Shaping a minibinder for a Chloroflexota oxidase-like protein

A valine on one of the target's strands offers a binder both a backbone to pair with and a greasy side chain to cover. It belongs to a pyridoxamine 5'-phosphate oxidase N-terminal domain-containing protein from Chloroflexota, approached here by a 92-residue minibinder. Every structure and binding effect described is a computational prediction, not a measurement.

Target sequence: MYRIDEALQEFVESGVAVIVGTADAAGRPHVRLGWGPRVHPSRTRVSFFLEAERAPVPLGDIAATGQVAVTCSDPITYRSVQLKGRGHAVPEITAEDEAWVARHRAAFIAAVAIVGDPPHAARNRWIEGALVRVDFDVERAFNQTPGPGAGGPL

Starting design: GIDKVYVTITFDEDDEAEVTVTIESDDDVDVEVTVKDKGDTVDITVTIERDGEEVTRPFEIDKGLGRATFIFNLPTLFTDNDVLADILASLN

Backbone model:
């Protein structure tokens, strides 16, 4: 079990890019854009959200293997952290969940605007849609900032 | 330093994939990347060979990402079966 400290929580819950990896029973990974990572009060569990239109494959993976990797990457500095563990889908989301995702999306858009990347370069990431929630227990955390330390434990 | 291979996939305005490979190693490392366009996603296969050992990593990637970088840590790649170890999110 990995415990997320306050500094890491602030980073994870900032306007980071969120990339979700899951794996099927054959070990084939599937990669999707994620939204709204949120650290639970225990600091050992994290929620994240997928657009429902793009969720059936990763949800199938999670049902089969439970494996998730959530990479949070600052679009300005490229500082990156990967949180890995075992997840499960949460069948219903709340209005608070939706508000949390909206907050993250706004912060992410603001961060991307600072670096000047036009929204159409990854246009599908701005399209609103229904959300599904996944919770996972964080088992390991890794530095993924490009460079010599990438892949090492936090 | 630490031996690494970086594979970056970028999707342009027409959703066409561009792949960049950077190898940071003193070893003689061969990298082959193939891309199969499936519409909303791509299948990417990365094959890395070093010292007669070879590993193949397939990924299905949603084009909505815009850009994704995979980091392969060579010392552990040929012994570690963690298929999600290599995922790095990157934008820009």
């Amino acid at each position: 079990m990995y415990r997320i400290d306050e500094a890491l929580q602030e980073f994870v819950e900032s306007g980071v890019a969120v990339i979700v990896g899951t794996a099927d029973a054959a070990g084939r990974p599937h990669v999707r854009l994620g939204w709204g990572p949120r650290v639970h009060p225990s600091r050992t569990r994290v929620s994240f959200f997928l657009e429902a239109e793009r969720a059936p494959v990763p949800l199938g993976d999670i049902a089969a293997t439970g494996q998730v990797a959530v990479t949070c990457s600052d679009p300005i500095t490229y500082r990156s952290v990967q949180l890995k563990g075992r997840g499960h889908a949460v069948p219903e989301i709340t209005a608070e969940d939706e508000a949390w995702v909206a907050r993250h999306r706004a912060a992410f858009i603001a961060a991307v605007a600072i670096v000047g990347d036009p929204p159409h370069a990854a246009r599908n990431r701005w399209i609103e849609g229904a959300l599904v929630r996944v919770d996972f227990d964080v088992e390991r955390a890794f530095n993924q900032t490009p460079g010599p330390g990438a892949g090492g434990p936090l | 330093g630490i031996d690494k291979v970086y594979v970056t996939i970028t999707f342009d305005e027409d959703d066409e994939a561009e792949v960049t490979v950077t190898i940071e190693s003193d070893d003689d490392v061969d990298v082959e990347v193939t891309v199969k366009d499936k519409g909303d996603t791509v299948d990417i296969t990365v094959t890395i060979e070093r010292d007669g050992e070879e590993v193949t990593r397939p990924f299905e990637i949603d084009k909505g990402l815009g850009r994704a970088t995979f980091i392969f840590n060579l010392p552990t790649l040929f012994t570690d079966n963690d298929v999600l170890a290599d995922i790095l999110a990157s934008l820009n």

In the starting model, the binder's fifth strand pairs with that valine, target V31, and sets acidic side chains beside target R32 and R54. The binder's C-terminal loop runs across the target's sheet, while its first strand meets the target loop around P148. Each mutant is made from the best design so far and compared with it.

What is the predicted effect of L65→Q on binding? Strongly negative. Binder L65, in the loop after the fifth strand, rests against target I19, V31, R32 and L33. Glutamine has similar reach but brings a polar amide to this largely hydrophobic patch, a plausible reason why the mutant has no reliable bound model. The starting design stays.

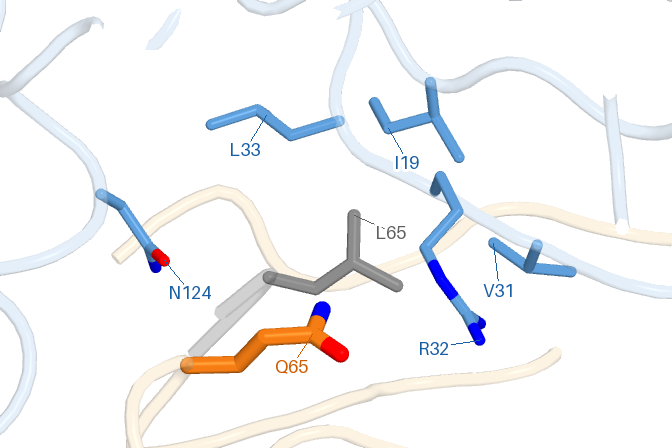
Binder L65→Q, with the old side chain gray, the new one orange, and target I19, V31, R32, L33 and N124 blue. Dashes in these pictures mark polar contacts in a single prediction; the text goes by what most predictions agree on, which may be fewer bonds.

How does L91→V change predicted affinity? It probably lowers it. Near the binder's C terminus, L91 contacts target A17 and F108, whereas valine meets target I19 instead. Binder L65 also loses its packing against target R32, and binder L88 against target Q144. The shorter side chain may resettle the tail less snugly, and leucine is kept.

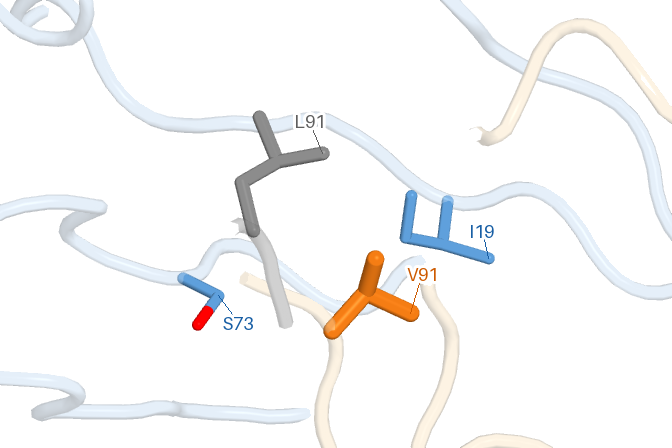
Binder L91→V near target I19 and S73, with the old binder overlaid on the new pose.

Would K4→F/D62→S/I87→V/L91→G be expected to raise or lower binding? Lower it greatly, most likely. Binder K4 hydrogen-bonds to the target backbone at P148 and A150, and binder D62 forms salt bridges with target R32 and R54. In the binder's tail, I87 covers target V31 and L91 reaches target F108. Removing charges while trimming hydrophobic side chains leaves no convincing placement, and the blame cannot be divided.

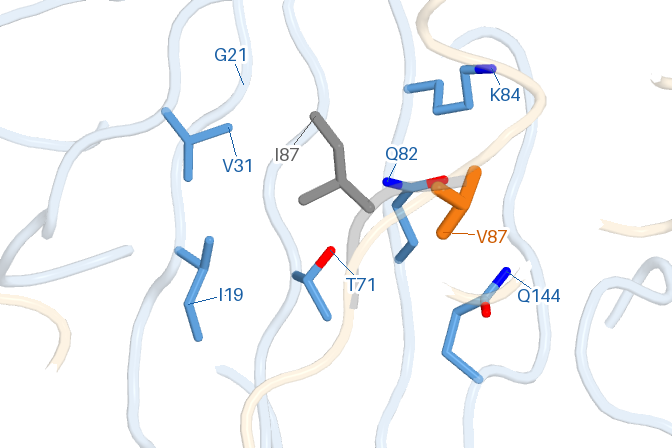
Binder I87→V among target I19, V31, T71, Q82 and Q144.

What verdict do the predictions give I2→F/I71→E/D82→N/A85→P? Very unfavourable; expected binding falls sharply. Binder I2 only grazes the target, but I71, on the sixth strand, sits against target A150. In the binder's tail, D82 pairs with target K84 and R140, and the A85 backbone bonds to target Q144. A new charge at a nonpolar contact, lost salt bridges or a stiffened backbone could each contribute, but the modelled complex is too uncertain to say.

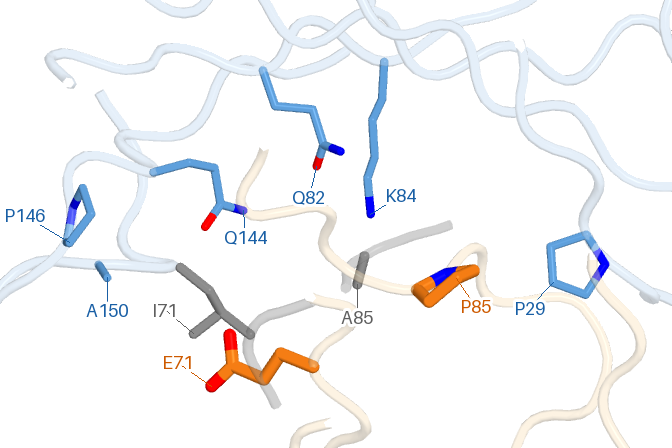
Binder A85→P and I71→E with target P29, Q82, K84, Q144 and A150.

What effect is D43→Q/E60→H/V83→Y/N92→W computed to have on binding? A large negative one, with no dependable pose. The binder gives up the strand acids D43 and E60, which pair with target R28 and R32 respectively. It also gains bulky rings at V83, beside target G27, and at its loosely touching last residue. Weaker charge pairing and crowding are both possible causes.

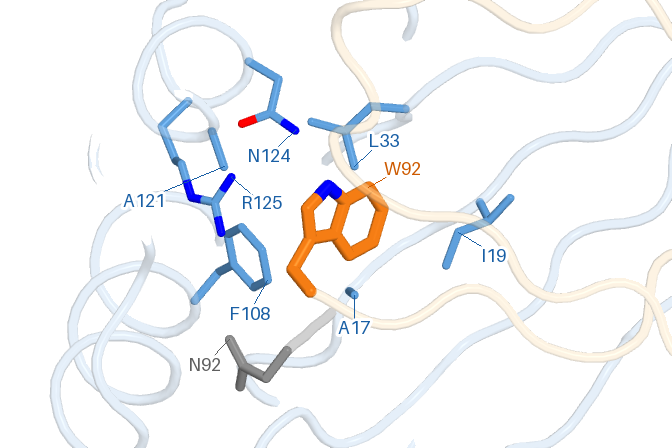
Binder N92→W with target A17, I19, L33, F108 and N124.

How does V83→I/I87→R/A89→W/N92→S alter modelled affinity? It probably lowers it a great deal. Binder I83 still meets target G27, and S92 stays peripheral. Binder R87, however, only leans on target Q144, losing isoleucine's contact with target V31 and its backbone bonds to target T71, Q82 and Q144. Binder W89 loses alanine's hold on target I19 and S73, and the fifth strand's pairing frays. The larger side chains seem to unseat the tail, though neither is tested alone.

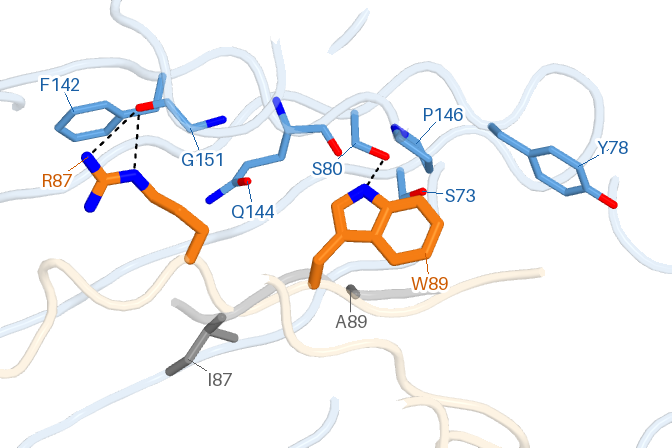
Binder I87→R and A89→W near target S73, Y78, S80 and Q144.

Should A89→L raise or lower binding? Lower it, the model predicts. This tail leucine keeps alanine's contact with target I19 and adds target V31, but loses the backbone bond to target S73. Elsewhere, backbone bonds to target N124 and K84 appear, while some packing against target R32 and R54 goes. Extra hydrophobic bulk apparently does not repay the rearrangement, so alanine stays.

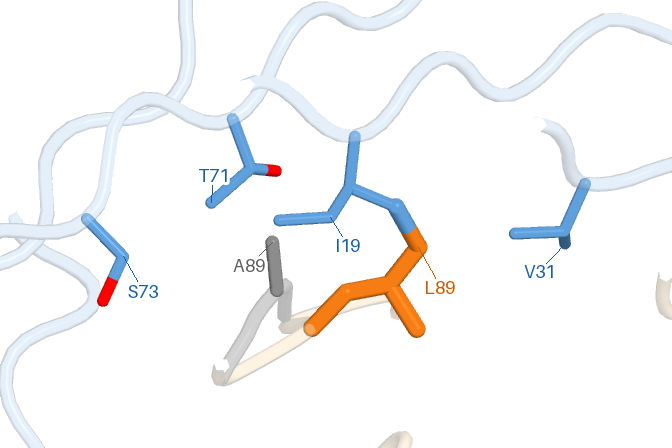
Binder A89→L beside target I19, V31, T71 and S73.

What is the verdict on F11→S/E13→L/D62→E/L65→A? Heavily unfavourable; predicted binding drops, and no trustworthy complex emerges. Binder F11 and E13 have no steady target contact, although losing a strand phenylalanine might weaken the fold. Binder D62→E keeps the charge facing target R32 and R54, while L65→A cuts back the side chain covering target I19, V31 and L33. This mutant alone cannot separate these effects.

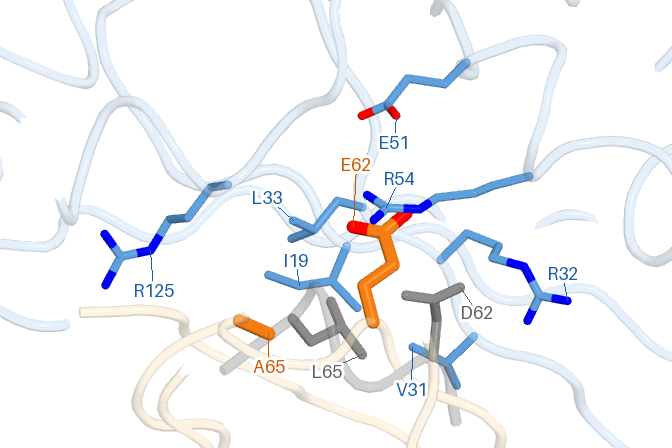
Binder D62→E and L65→A with target I19, V31, R32, L33 and R54.

What is the expected effect on binding of L65→A by itself? Strongly negative, again without a credible pose. A methyl group probably cannot span target I19, V31, R32 and L33 as leucine does, and this change could suffice to explain the previous mutant. Taken with the glutamine result, it suggests that binder position 65 needs both bulk and hydrophobicity.

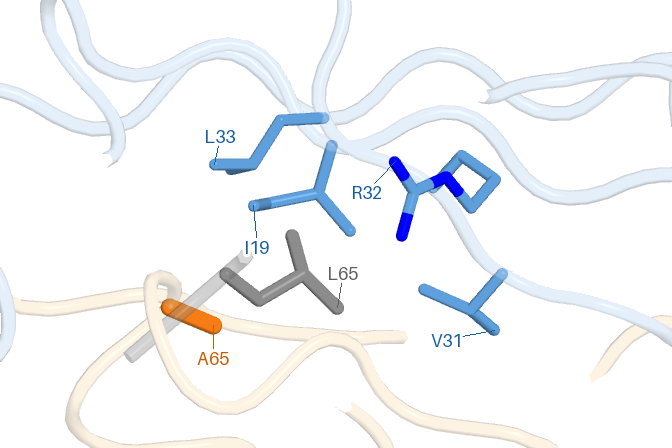
Binder L65→A against target I19, V31, R32 and L33.

How does K4→W/T41→Q/E60→W/A85→I affect computed affinity? It probably cuts it severely. Tryptophan cannot reproduce the salt bridge from binder E60 to target R32, and may disturb the bonds from binder K4 to the target backbone at P148 and A150. Binder T41 only skims target R32, while a branched residue at binder A85 could crowd its backbone bond to target Q144. With no well-defined complex, these remain guesses.

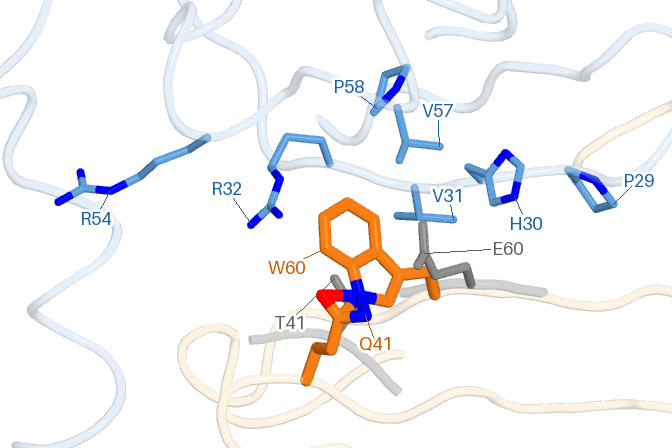
Binder E60→W and T41→Q near target P29, H30, V31, R32 and R54.

Would D40→V/D43→E/D62→N/N92→T be expected to strengthen or weaken binding? Weaken it markedly, most likely. The binder's loop residues D40 and N92 hardly engage the target, and D43→E retains the charge facing target R28. Binder D62→N neutralises the partner of target R32 and R54, making it a natural suspect, but it is not isolated and the mutant's placement is unresolved. The starting design remains the best design so far.

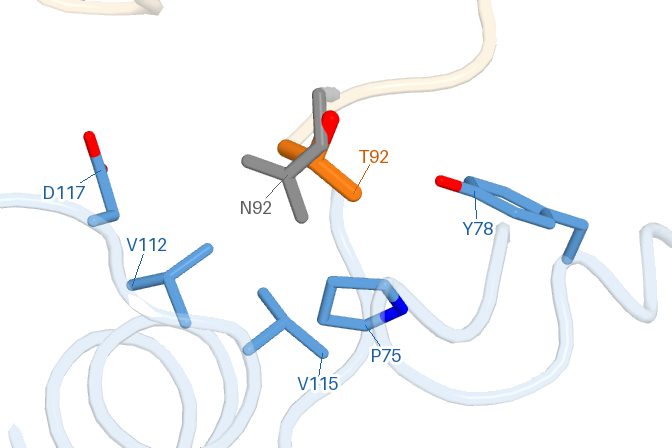
Binder N92→T near target P75, Y78, V112, V115 and D117.

What verdict does D62→E/G64→A/A68→L/N73→R receive? Favourable; predicted binding goes up. The longer binder E62 keeps the strand pairing with target V31 and the salt bridge to target R54, trading its bridge to target R32 for a bond to the backbone of target L33. Binder A64, like the glycine, makes only glancing contact. On the binder's sixth strand, L68 reaches target I19 and V31, where alanine made no steady contact, and R73 bonds to the backbone of target G151. Binder K4 and L84 lose some contact. Fuller hydrophobic cover and new hydrogen bonds plausibly share the credit, and all four changes are carried forward.

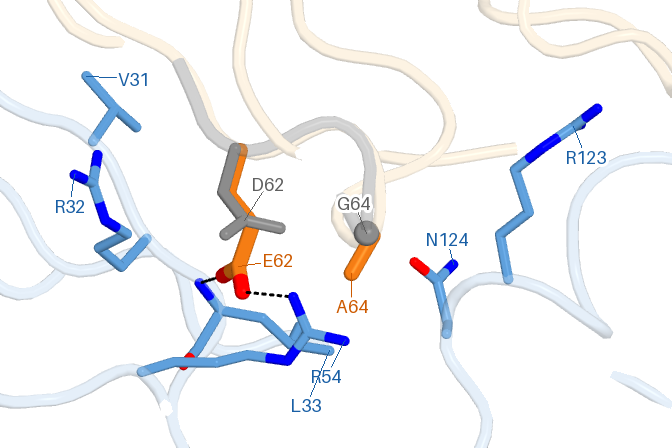
Binder D62→E and G64→A with target V31, R32, L33, R54 and N124.

What is the modelled effect of A85→P on binding? Negative. In the best design so far, this tail alanine only brushes target Q82, K84 and Q144. Proline adds packing against target P29 and a backbone bond to target Q82. Yet binder V83 shifts from target P29 to G27, binder Y6 leaves target P146, and binder E60 loses a backbone bond to target R32. The rigid ring may buy local contact at the expense of the wider fit, and it is not kept.

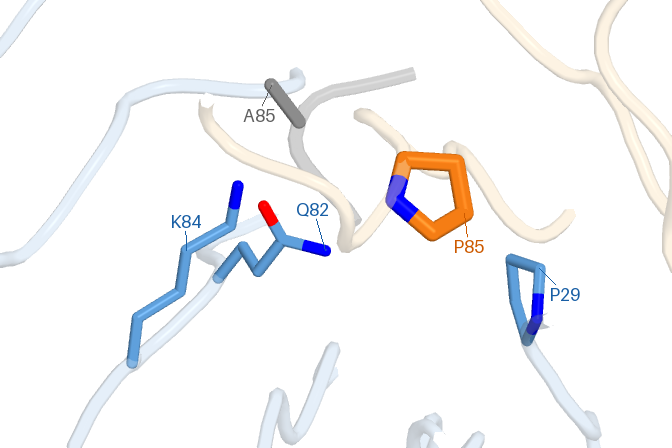
Binder A85→P beside target P29, Q82 and K84.

How does E62→A/D82→K/L84→I/N92→E change predicted affinity? It probably lowers it steeply. Binder A62 preserves the strand pairing but loses target R54 and L33. In the binder's tail, K82 forfeits the salt bridges to target K84 and R140, I84 slips away from target G21, Q67 and A69, and E92 picks up target Y78. Removing acids that face basic residues is a likely cost, though the reshaped side chain at binder position 84 may matter too.

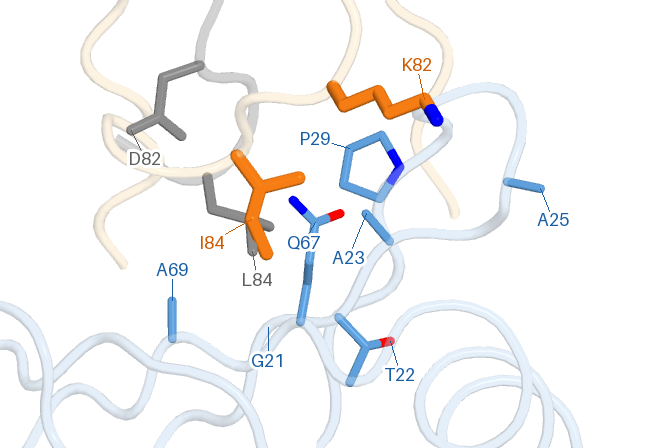
Binder L84→I and D82→K near target G21, T22, A23, Q67 and A69.

Is L88→S expected to raise or lower binding? Raise it, most likely. Binder L88 now lies only loosely against target T71, S80 and Q144. Serine nestles against target Q144 and hydrogen-bonds to its backbone. A small hydroxyl-bearing side chain seems to suit this polar spot better than a poorly buried leucine, and the mutant becomes the best design so far.

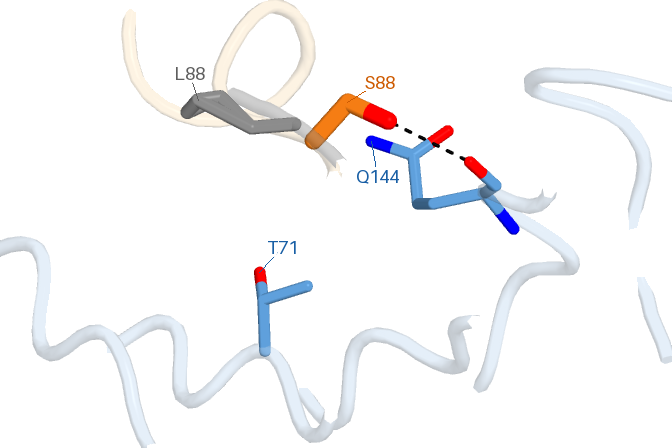
Binder L88→S next to target T71 and Q144.

What is the computed verdict on Y6→F/I61→L/A64→N/S88→A? Very unfavourable; expected binding goes well down. On the binder's first strand, F6 loses tyrosine's bond to the backbone of target G147 and its packing against target P146. Binder A88 likewise loses the bond to target Q144. Binder L61 still meets target V31 and binder N64 gains target L33 and N124, but binder L68 lets go of V31. The missing hydroxyls offer a plausible, unproven explanation, and none of these changes is kept.

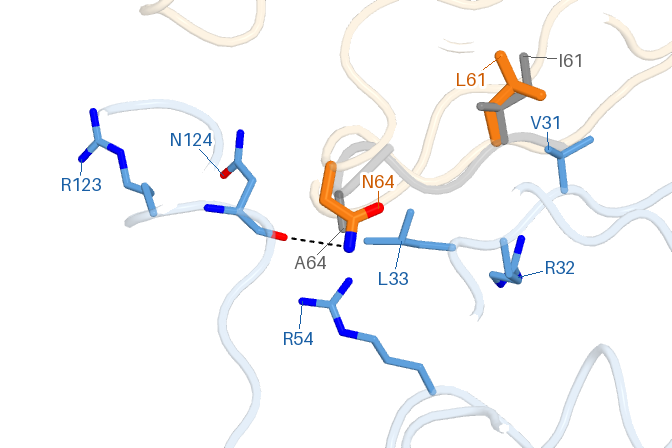
Binder A64→N and I61→L with target V31, R32, L33 and N124.

The best design overall carries D62→E/G64→A/A68→L/N73→R/L88→S. It is predicted to bind better than the start, with a confidently modelled interface.

Final design: GIDKVYVTITFDEDDEAEVTVTIESDDDVDVEVTVKDKGDTVDITVTIERDGEEVTRPFEIEKALGRLTFIFRLPTLFTDNDVLADISASLN

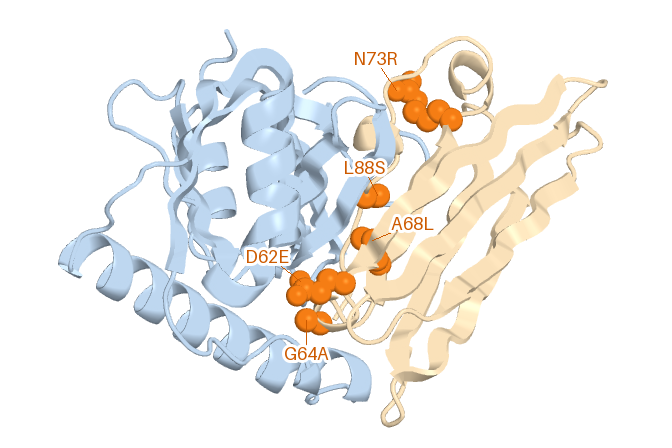
The final complex, with the target pale blue, the binder pale orange and the side chains that differ from the start as orange spheres.

The predictions favour a binder that pairs its fifth strand with target P29 and V31 and covers the hydrophobic patch of target I19, V31 and L33. Leucine at binder position 65 is the clearest requirement, with binder I61, L68 and I87 also covering V31. Acids at binder positions 60, 62 and 82 suit target R32, R54 and K84, although that evidence comes from combined changes. Along the target loop from Q144 to G151, the favoured design bonds to the backbone through binder Y6, R73 and S88, of which only the serine is tested alone.

In the binder's tail, the predictions favour alanine at 85 and 89 and leucine at 91. They argue against proline at 85, extra bulk at 89, a small or polar residue at 65, and sets of changes that strip the interface acids. Added contacts seem to help only when the rest of the interface stays largely seated.